# Reading a designed interface, one substitution at a time

The target is a TIGR02646 family protein from Sedimentisphaera, and the binder is a 63-residue miniprotein.

Target sequence: MSPQDFERWKRGSSSANWSDFTKLEEICRNLKNSLSQEQKGNCCYCEKKNDCQNSRDSHVEHLLPRSKYPQKTFAYDNLLLSCNFSDSCGFSKGNTCIPVAPTDPDCEKRFTYTGDGQVIPADPEDSNAEKTIKILGLNSKRLIDNRRSIIRELAKACPDYISSAAENCNEWYKGFYTVIKYVEKKL

Starting binder: MEFTEEERKARREKAKEVAEKIREALKNGNVKAISLLEIFEGDGEDEEYKAALKALQKARKEQ

Modelled complex:
């Protein structure tokens, strides 16, 4: 839900750029909290838990990039939170548009995992899912290693632990909800 | 970023190994012989493995 102070500011500030907006501490803080809450405290792309108020840990991500879609700069439905790793997610995406967006209905169903921690298209013929994985760097070594570690740990756990891990993923595993669901689905 | 050809070969070999274990378990009627860890060791893009796993899951549901 877009914050009311953000919407009110937009009506009164038709000429501001993103750099001007980010100086408005309270409005920017409320925007980040709203986006983070919708994403359950996780990166919109890789699902790693991040701190939405720590600019070293996350940033506001424009799904359609400002350089190509300046008219979408302040459209709430074009704003997400991404982690700040240079090899994946928002920084890997850069100014590229991705064919499968995290906001697309049933986005999660277009992807699955391998047991060694890779992300792959759920349908091997889904070329747009494959392109999205590559643009977002979702198979960087860091992410593969993180997912593999979670999978191996949960594979040794009892079913009740695995179910609880999904509900507590941010605290137990620093996010990675769909990885835990992938393990749960193989029970 | 991506796996090397040597790593891809090892993954294919592991998938085939686990697929054979699954087929043997099904032949013997012992659908619980395959651990969750073994399932993940084989799980990936290999079509032979996918078919074996699908058969195992179907057999487990029918018990």
């Amino acid at each position: 839900m877009s914050p009311q102070d953000f919407e009110r500011w937009k009506r009164g500030s038709s000429s501001a750029n993103w750099s001007d907006f980010t100086k408005l501490e309270e409005i920017c803080r409320n925007l980040k909290n709203s986006l983070s809450q919708e994403q359950k405290g996780n990166c919109c792309y890789c699902e790693k838990k991040n701190d939405c108020q720590n600019s070293r840990d996350s940033h506001v991500e424009h799904l359609l990039p400002r350089s190509k879609y300046p008219q979408k700069t302040f459209a709430y439905d074009n704003l997400l939170l991404s982690c700040n790793f240079s090899d994946s997610c928002g920084f890997s995406k850069g100014n590229t548009c991705i064919p499968v967006a995290p906001t697309d209905p049933d986005c999660e169903k277009r992807f699955t995992y391998t047991g060694d921690g890779q992300v792959i298209p759920a349908d091997p013929e889904d070329s747009n899912a494959e392109k999205t994985i590559k643009i977002l760097g979702l198979n960087s070594k860091r992410l593969i290693d993180n997912r593999r570690s979670i999978i191996r740990e949960l594979a040794k756990a009892c079913p009740d632990y695995i179910s609880s891990a999904a509900e507590n993923c941010n605290e137990w595993y620093k996010g990675f909800y769909t990885v835990i669901k992938y393990v749960e689905k193989k029970l | 970023m991506e796996f090397t050809e040597e790593e891809r070969k090892a993954r294919r070999e592991k998938a085939k190994e686990v697929a054979e274990k699954i087929r043997e378990a099904l032949k013997n009627g012992n659908v619980k012989a395959i651990s969750l860890l073994e399932i993940f060791e084989g799980d990936g893009e290999d079509e032979e493995y996918k078919a074996a796993l699908k058969a195992l899951q179907k057999a487990r549901k029918e018990q």

Nothing here was measured: a model generated each interface, and the effect on binding was predicted by scoring it.

## Helix 2 and the loop that follows it

The first step made one substitution, L36I. In the starting design, the first baseline, the binder's Leu36 sat on helix 2 against the target's Ala155 and Lys186. L36I ranked far worse, and the baseline stayed. The model gave no reliable placement for Ile36, so its new contacts are unknown. Isoleucine is as greasy as leucine but branches closer to the backbone, so side-chain shape may have mattered here.

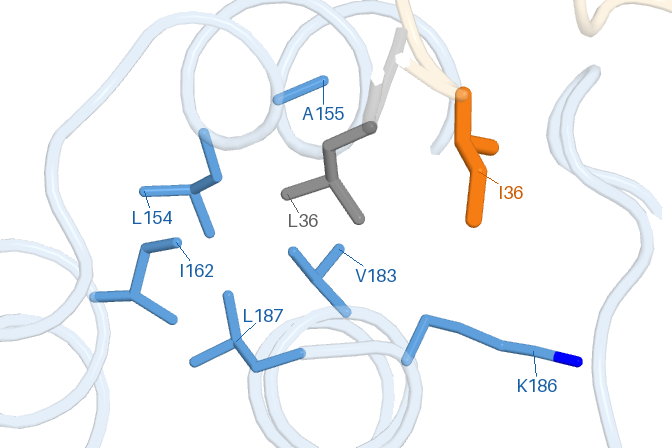
L36I on binder helix 2, with the old side chain in gray, the new one in orange and target residues, including Ala155 and Lys186, in blue. In every panel, a dashed line is a polar contact in that particular model; some don't hold up in repeat predictions, and the text doesn't count them.

The next step combined L36M + F40Y. Leu36 touched Ala155 and Lys186, as before. Phe40, one helical turn further on, had a much wider reach: Gly115, Ile151, Ala155, Tyr182, Val183 and Lys186 of the target. The pair was predicted to be strongly damaging and was dropped. Neither new side chain could be placed with confidence. Tyrosine brings a polar hydroxyl into a largely greasy contact, a possible cause, but the two substitutions cannot be separated.

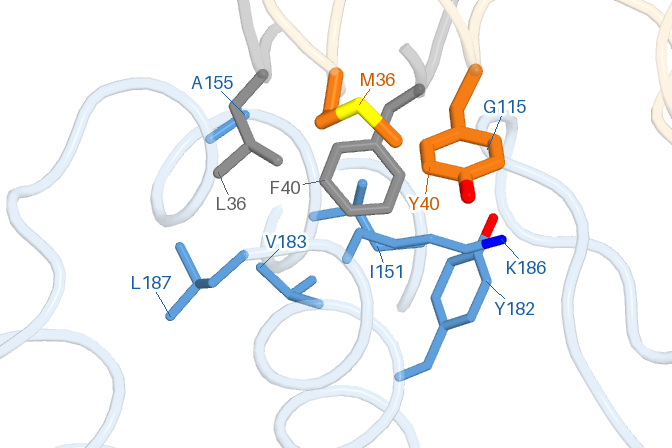
L36M and F40Y on helix 2, near the target's Ile151, Ala155, Tyr182 and Lys186.

D43N came next, in the loop after helix 2. The binder's Asp43 made a backbone-to-backbone hydrogen bond with the target's Gly115, a hydrogen bond to Tyr182 and a salt bridge with Lys186. The substitution underperformed the baseline by a wide margin in silico and was not kept. No trustworthy contacts were modelled for Asn43. Asparagine is nearly the same size as aspartate but has no negative charge, so the likely loss is the charge pairing with Lys186.

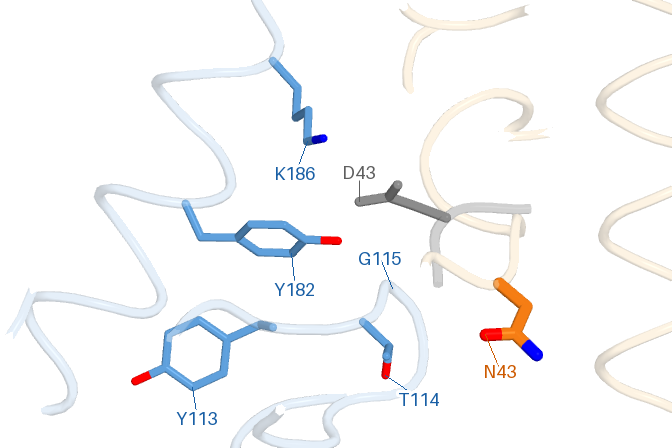
D43N in the loop after helix 2, with the target's Gly115, Tyr182 and Lys186.

The following step returned to helix 2 with L37F. Leu37 had a single neighbor on the target, Ala155. L37F was expected to reduce affinity severely, so the baseline was unchanged. The model did not settle on a position for Phe37. The bulkier aromatic ring may have been hard to fit at this spot.

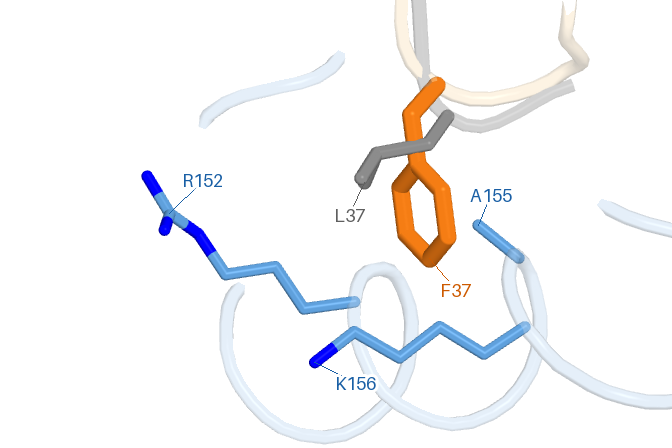
L37F on helix 2, beside the target's Arg152, Ala155 and Lys156.

F40W + L53A was tried next. Phe40 held its broad set of contacts, while Leu53, on helix 3, only grazed the target's Lys186. The combination ranked far worse and was set aside. Neither Trp40 nor Ala53 had a dependable predicted pose. Tryptophan is larger than phenylalanine and may have overfilled the site, though L53A could have contributed.

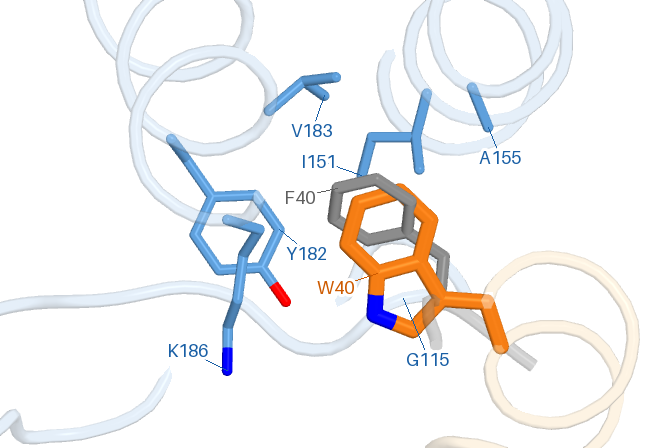
F40W on helix 2, surrounded by the target's Gly115, Ile151, Ala155, Tyr182, Val183 and Lys186.

Then came M1R + F40Q. Met1, at the start of the binder, lay only lightly against the target's Asn139 and Ser140; Phe40 was still the broad greasy contact. This pair, too, was predicted to be highly damaging, and the baseline stood. The modelled interface was too uncertain to assign contacts to either residue. Glutamine is polar and suits a greasy surface poorly, which may explain part of the loss; the share due to M1R is unknown.

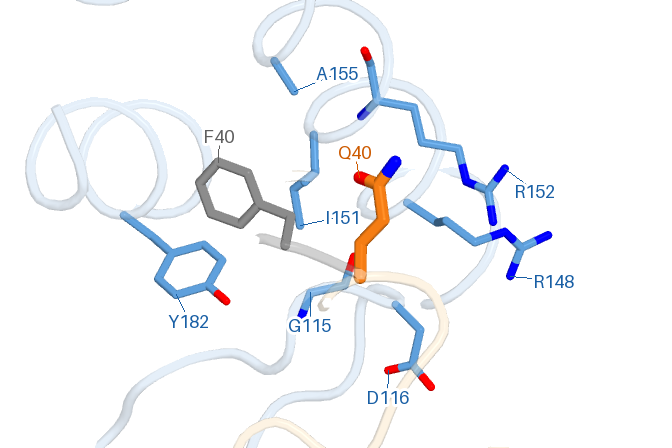
F40Q on helix 2, with the target's Gly115, Ile151, Ala155 and Tyr182 among the residues drawn.

## The N-terminal segment and the loops

F3A + R11M moved to the other end of the interface. The binder's Phe3, in the N-terminal loop, rested on the target's Gln118, and Arg11, on helix 1, formed a salt bridge with Asp116. The double substitution fell far behind the baseline in silico and was discarded. No contacts could be assigned with confidence. One side chain lost its aromatic ring and the other its positive charge; either change, or both, could be responsible.

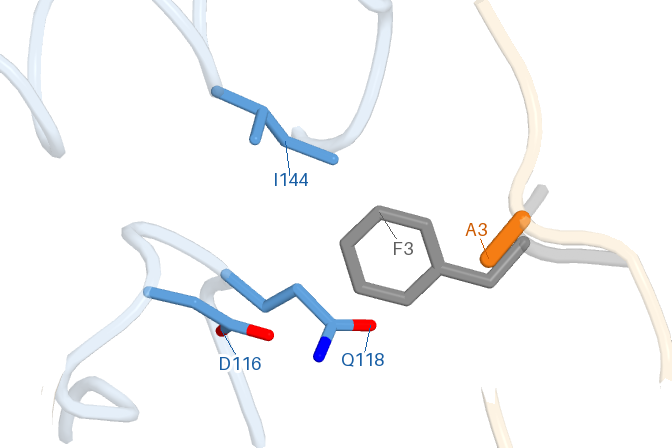
F3A in the N-terminal loop, near the target's Asp116, Gln118 and Ile144.

R11Y + E45A followed. Arg11 paired with Asp116, and Glu45, in the loop after helix 2, lay against the target's Ile120. The pair was expected to weaken binding greatly, and neither substitution was carried forward. Tyr11 and Ala45 both lacked a reliable placement. Tyrosine cannot supply arginine's positive charge and alanine is much smaller than glutamate, but this step does not show which change mattered.

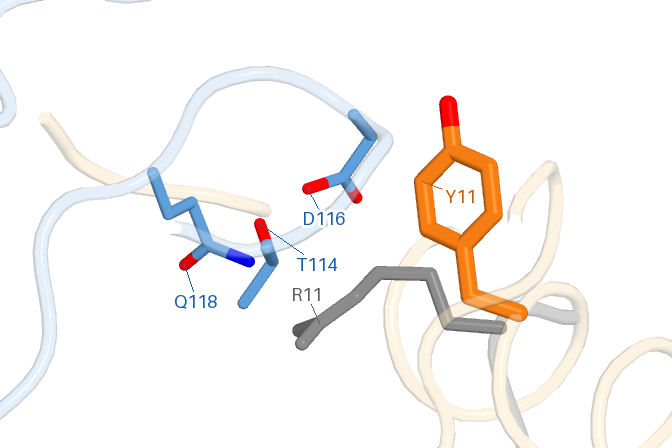
R11Y on helix 1, facing the target's Thr114, Asp116 and Gln118.

The next step was F3E + D43L. Phe3 touched Gln118, while Asp43 held its hydrogen bonds to Gly115 and Tyr182 and its salt bridge with Lys186. The result ranked far worse, leaving the baseline in place. The model offered no firm pose for either replacement. Leucine cannot form a salt bridge with Lys186, a plausible part of the problem, though F3E may have added to it.

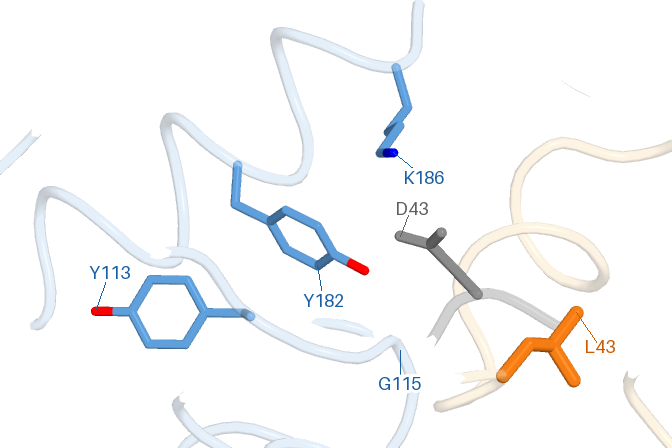
D43L in the loop after helix 2, with the target's Tyr113, Gly115, Tyr182 and Lys186.

E2D + D43R tested position 43 again. Glu2 made only slight contact with the target's Lys134, and Asp43 had the same three interactions as before. The pair was predicted to be severely damaging and was rejected. Its contacts could not be read with confidence. Arginine would put a positive charge near the positive Lys186, where repulsion is likely; any effect of E2D is hidden.

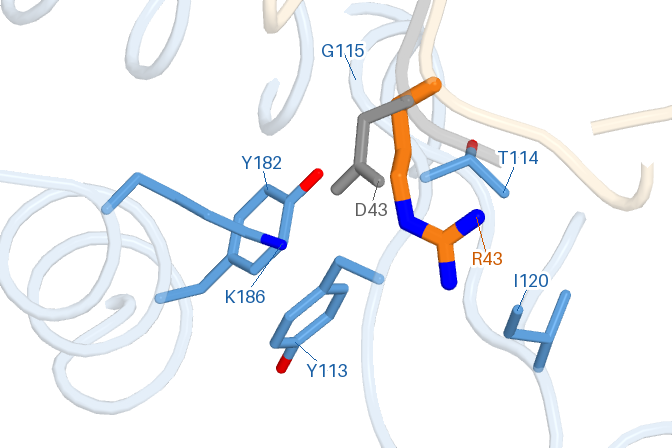
D43R in the loop after helix 2, with the target's Gly115, Tyr182 and Lys186 among the residues drawn.

G44H + L53D involved two residues at the margins. Gly44 brushed the target's Thr114, and Leu53 brushed Lys186. The combination ranked worse, a plain loss, and the baseline remained. Neither His44 nor Asp53 was placed reliably. Histidine is far bulkier than glycine and might have crowded the loop, but the contacts do not say which substitution was at fault.

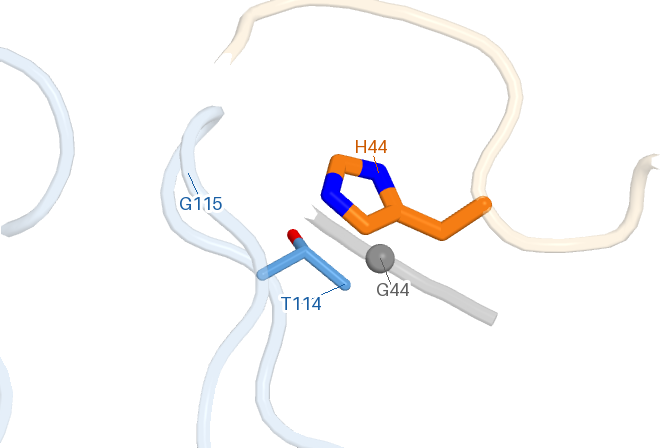
G44H in the loop after helix 2, close to the target's Thr114 and Gly115.

## Arg11 and Glu45 taken singly

R11Y was now tested alone, replacing the arginine that formed the salt bridge with Asp116. It was predicted to be strongly damaging by itself and was not adopted. R11Y was therefore enough to cause a large loss without E45A. Tyr11 had no confident placement, so the missing positive charge is a possible reason rather than an established one.

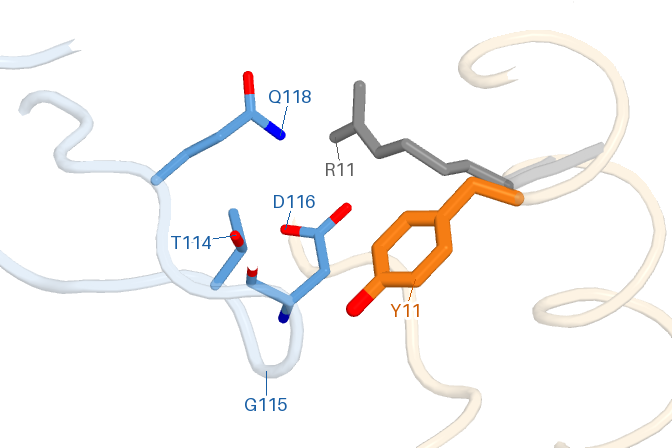
R11Y as a single substitution on helix 1, with the target's Thr114, Gly115, Asp116 and Gln118.

E45D shortened the side chain that lay against Ile120. It was predicted to be tolerated, ranking about level with the baseline, which was kept. Asp45 touched Ile120 only weakly, as expected from its shorter reach, and the Arg11 salt bridge with Asp116 was absent from the model. The contacts do not explain why these losses cost so little.

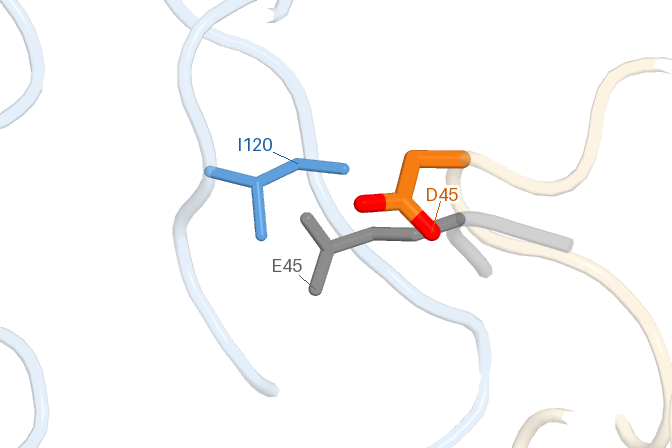
E45D in the loop after helix 2, beside the target's Ile120.

## Helix 2 and the N-terminal loop revisited

F40L replaced the phenylalanine that touched Gly115, Ile151, Ala155, Tyr182, Val183 and Lys186. It was predicted to be advantageous and became the new baseline. Leu40 kept all of those contacts except Gly115. Elsewhere, Leu36 gained contact with the target's Leu187, and the binder's Ile39 with Lys186. A smaller but still greasy side chain may have let helix 2 fit better.

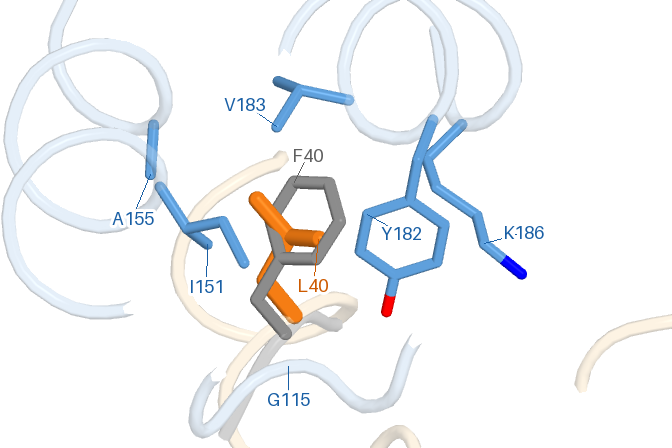
F40L on helix 2, with the target's Gly115, Ile151, Ala155, Tyr182, Val183 and Lys186.

F3Y + R11H built on that design. Phe3 lay on Gln118, and Arg11 had its salt bridge with Asp116. The pair outperformed the baseline in silico, and both substitutions were carried forward. Tyr3 formed a hydrogen bond to Asp116 and also touched Gln118 and Ile144, while His11 rested against Gly115 and Asp116. The binder's Glu7 gained a salt bridge with the target's Lys141, and Ile39 lost its contact with Lys186. Tyrosine keeps the aromatic ring and adds a polar group, which may have offset the lost Arg11 salt bridge, but the credit cannot be divided.

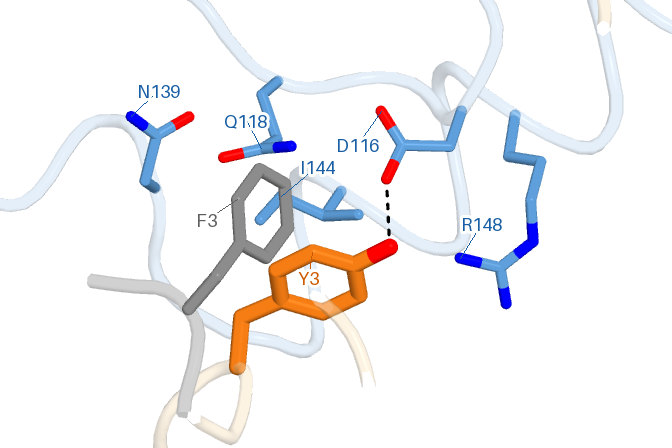
F3Y in the N-terminal loop, with the target's Asp116, Gln118 and Ile144 among the residues drawn.

L37E + E45P came next. Leu37 touched Ala155, and Glu45 touched Ile120. Together they were expected to enhance affinity, and the design carrying both became the baseline. Glu37 lay against Ala155 and Lys156, while Pro45 kept the Ile120 contact. A negative side chain near the positive Lys156 is a reasonable explanation, although E45P may have contributed as much.

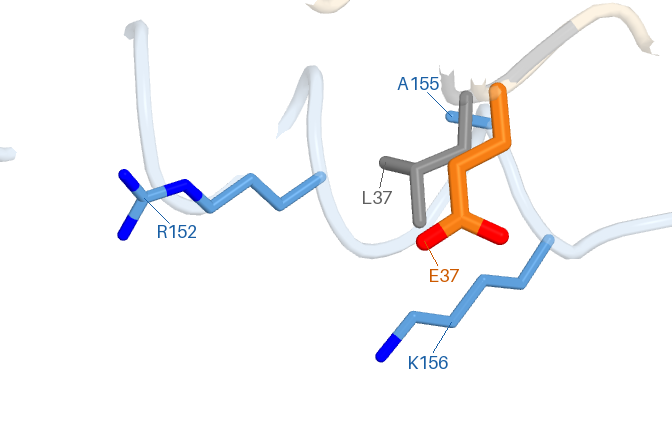
L37E on helix 2, with the target's Arg152, Ala155 and Lys156.

E2I replaced Glu2, which in this baseline made a slight contact with the target's Lys141. It ranked worse and was not kept. Ile2 had no lasting contact with the target. Losing a negative charge near Lys141 may have been unhelpful, though the original contact was weak.

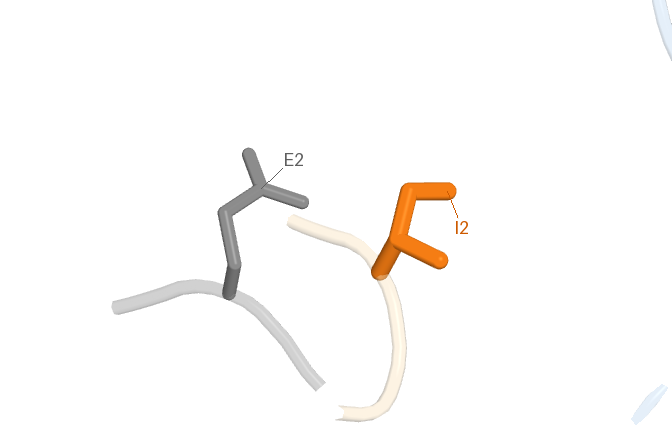
E2I in the N-terminal loop, where no target residue is close enough to be drawn.

The best design overall was therefore the one that combined F3Y, R11H, L37E, F40L and E45P. It ranked far better than the starting binder, with a confidently modelled interface.

Final binder: MEYTEEERKAHREKAKEVAEKIREALKNGNVKAISLEEILEGDGPDEEYKAALKALQKARKEQ

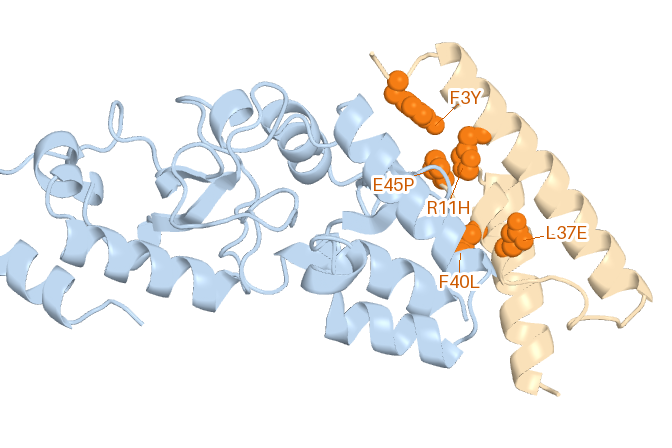
The whole final complex, with the target in pale blue, the binder in pale orange and the changed side chains as orange spheres.

## What this target wants from a binder

The predictions favor a greasy patch on helix 2, centered on positions 36 and 40. Position 40 faces Ile151, Ala155, Tyr182, Val183 and Lys186, and leucine ranked above phenylalanine there. Tyrosine, tryptophan and glutamine all appeared in losing pairs, so polar or larger side chains look risky. At position 36, leucine is the safest choice: isoleucine alone was damaging, and methionine failed alongside F40Y.

Position 43 calls for aspartate, which reaches Gly115, Tyr182 and Lys186. Asparagine alone was damaging, and leucine and arginine both failed in pairs, so a negative charge facing Lys186 seems worth protecting.

Near Asp116 and Gln118, the predictions favor tyrosine at position 3 with histidine at position 11, a pairing tested only as a unit. Tyrosine at position 11 should be avoided on the starting background. Glu7 is worth keeping for its salt bridge with Lys141.

At the edges, glutamate at position 37 suits the area around Ala155 and Lys156, whereas phenylalanine does not. Position 45 needs only a modest contact with Ile120: aspartate was tolerated, and proline did well alongside L37E.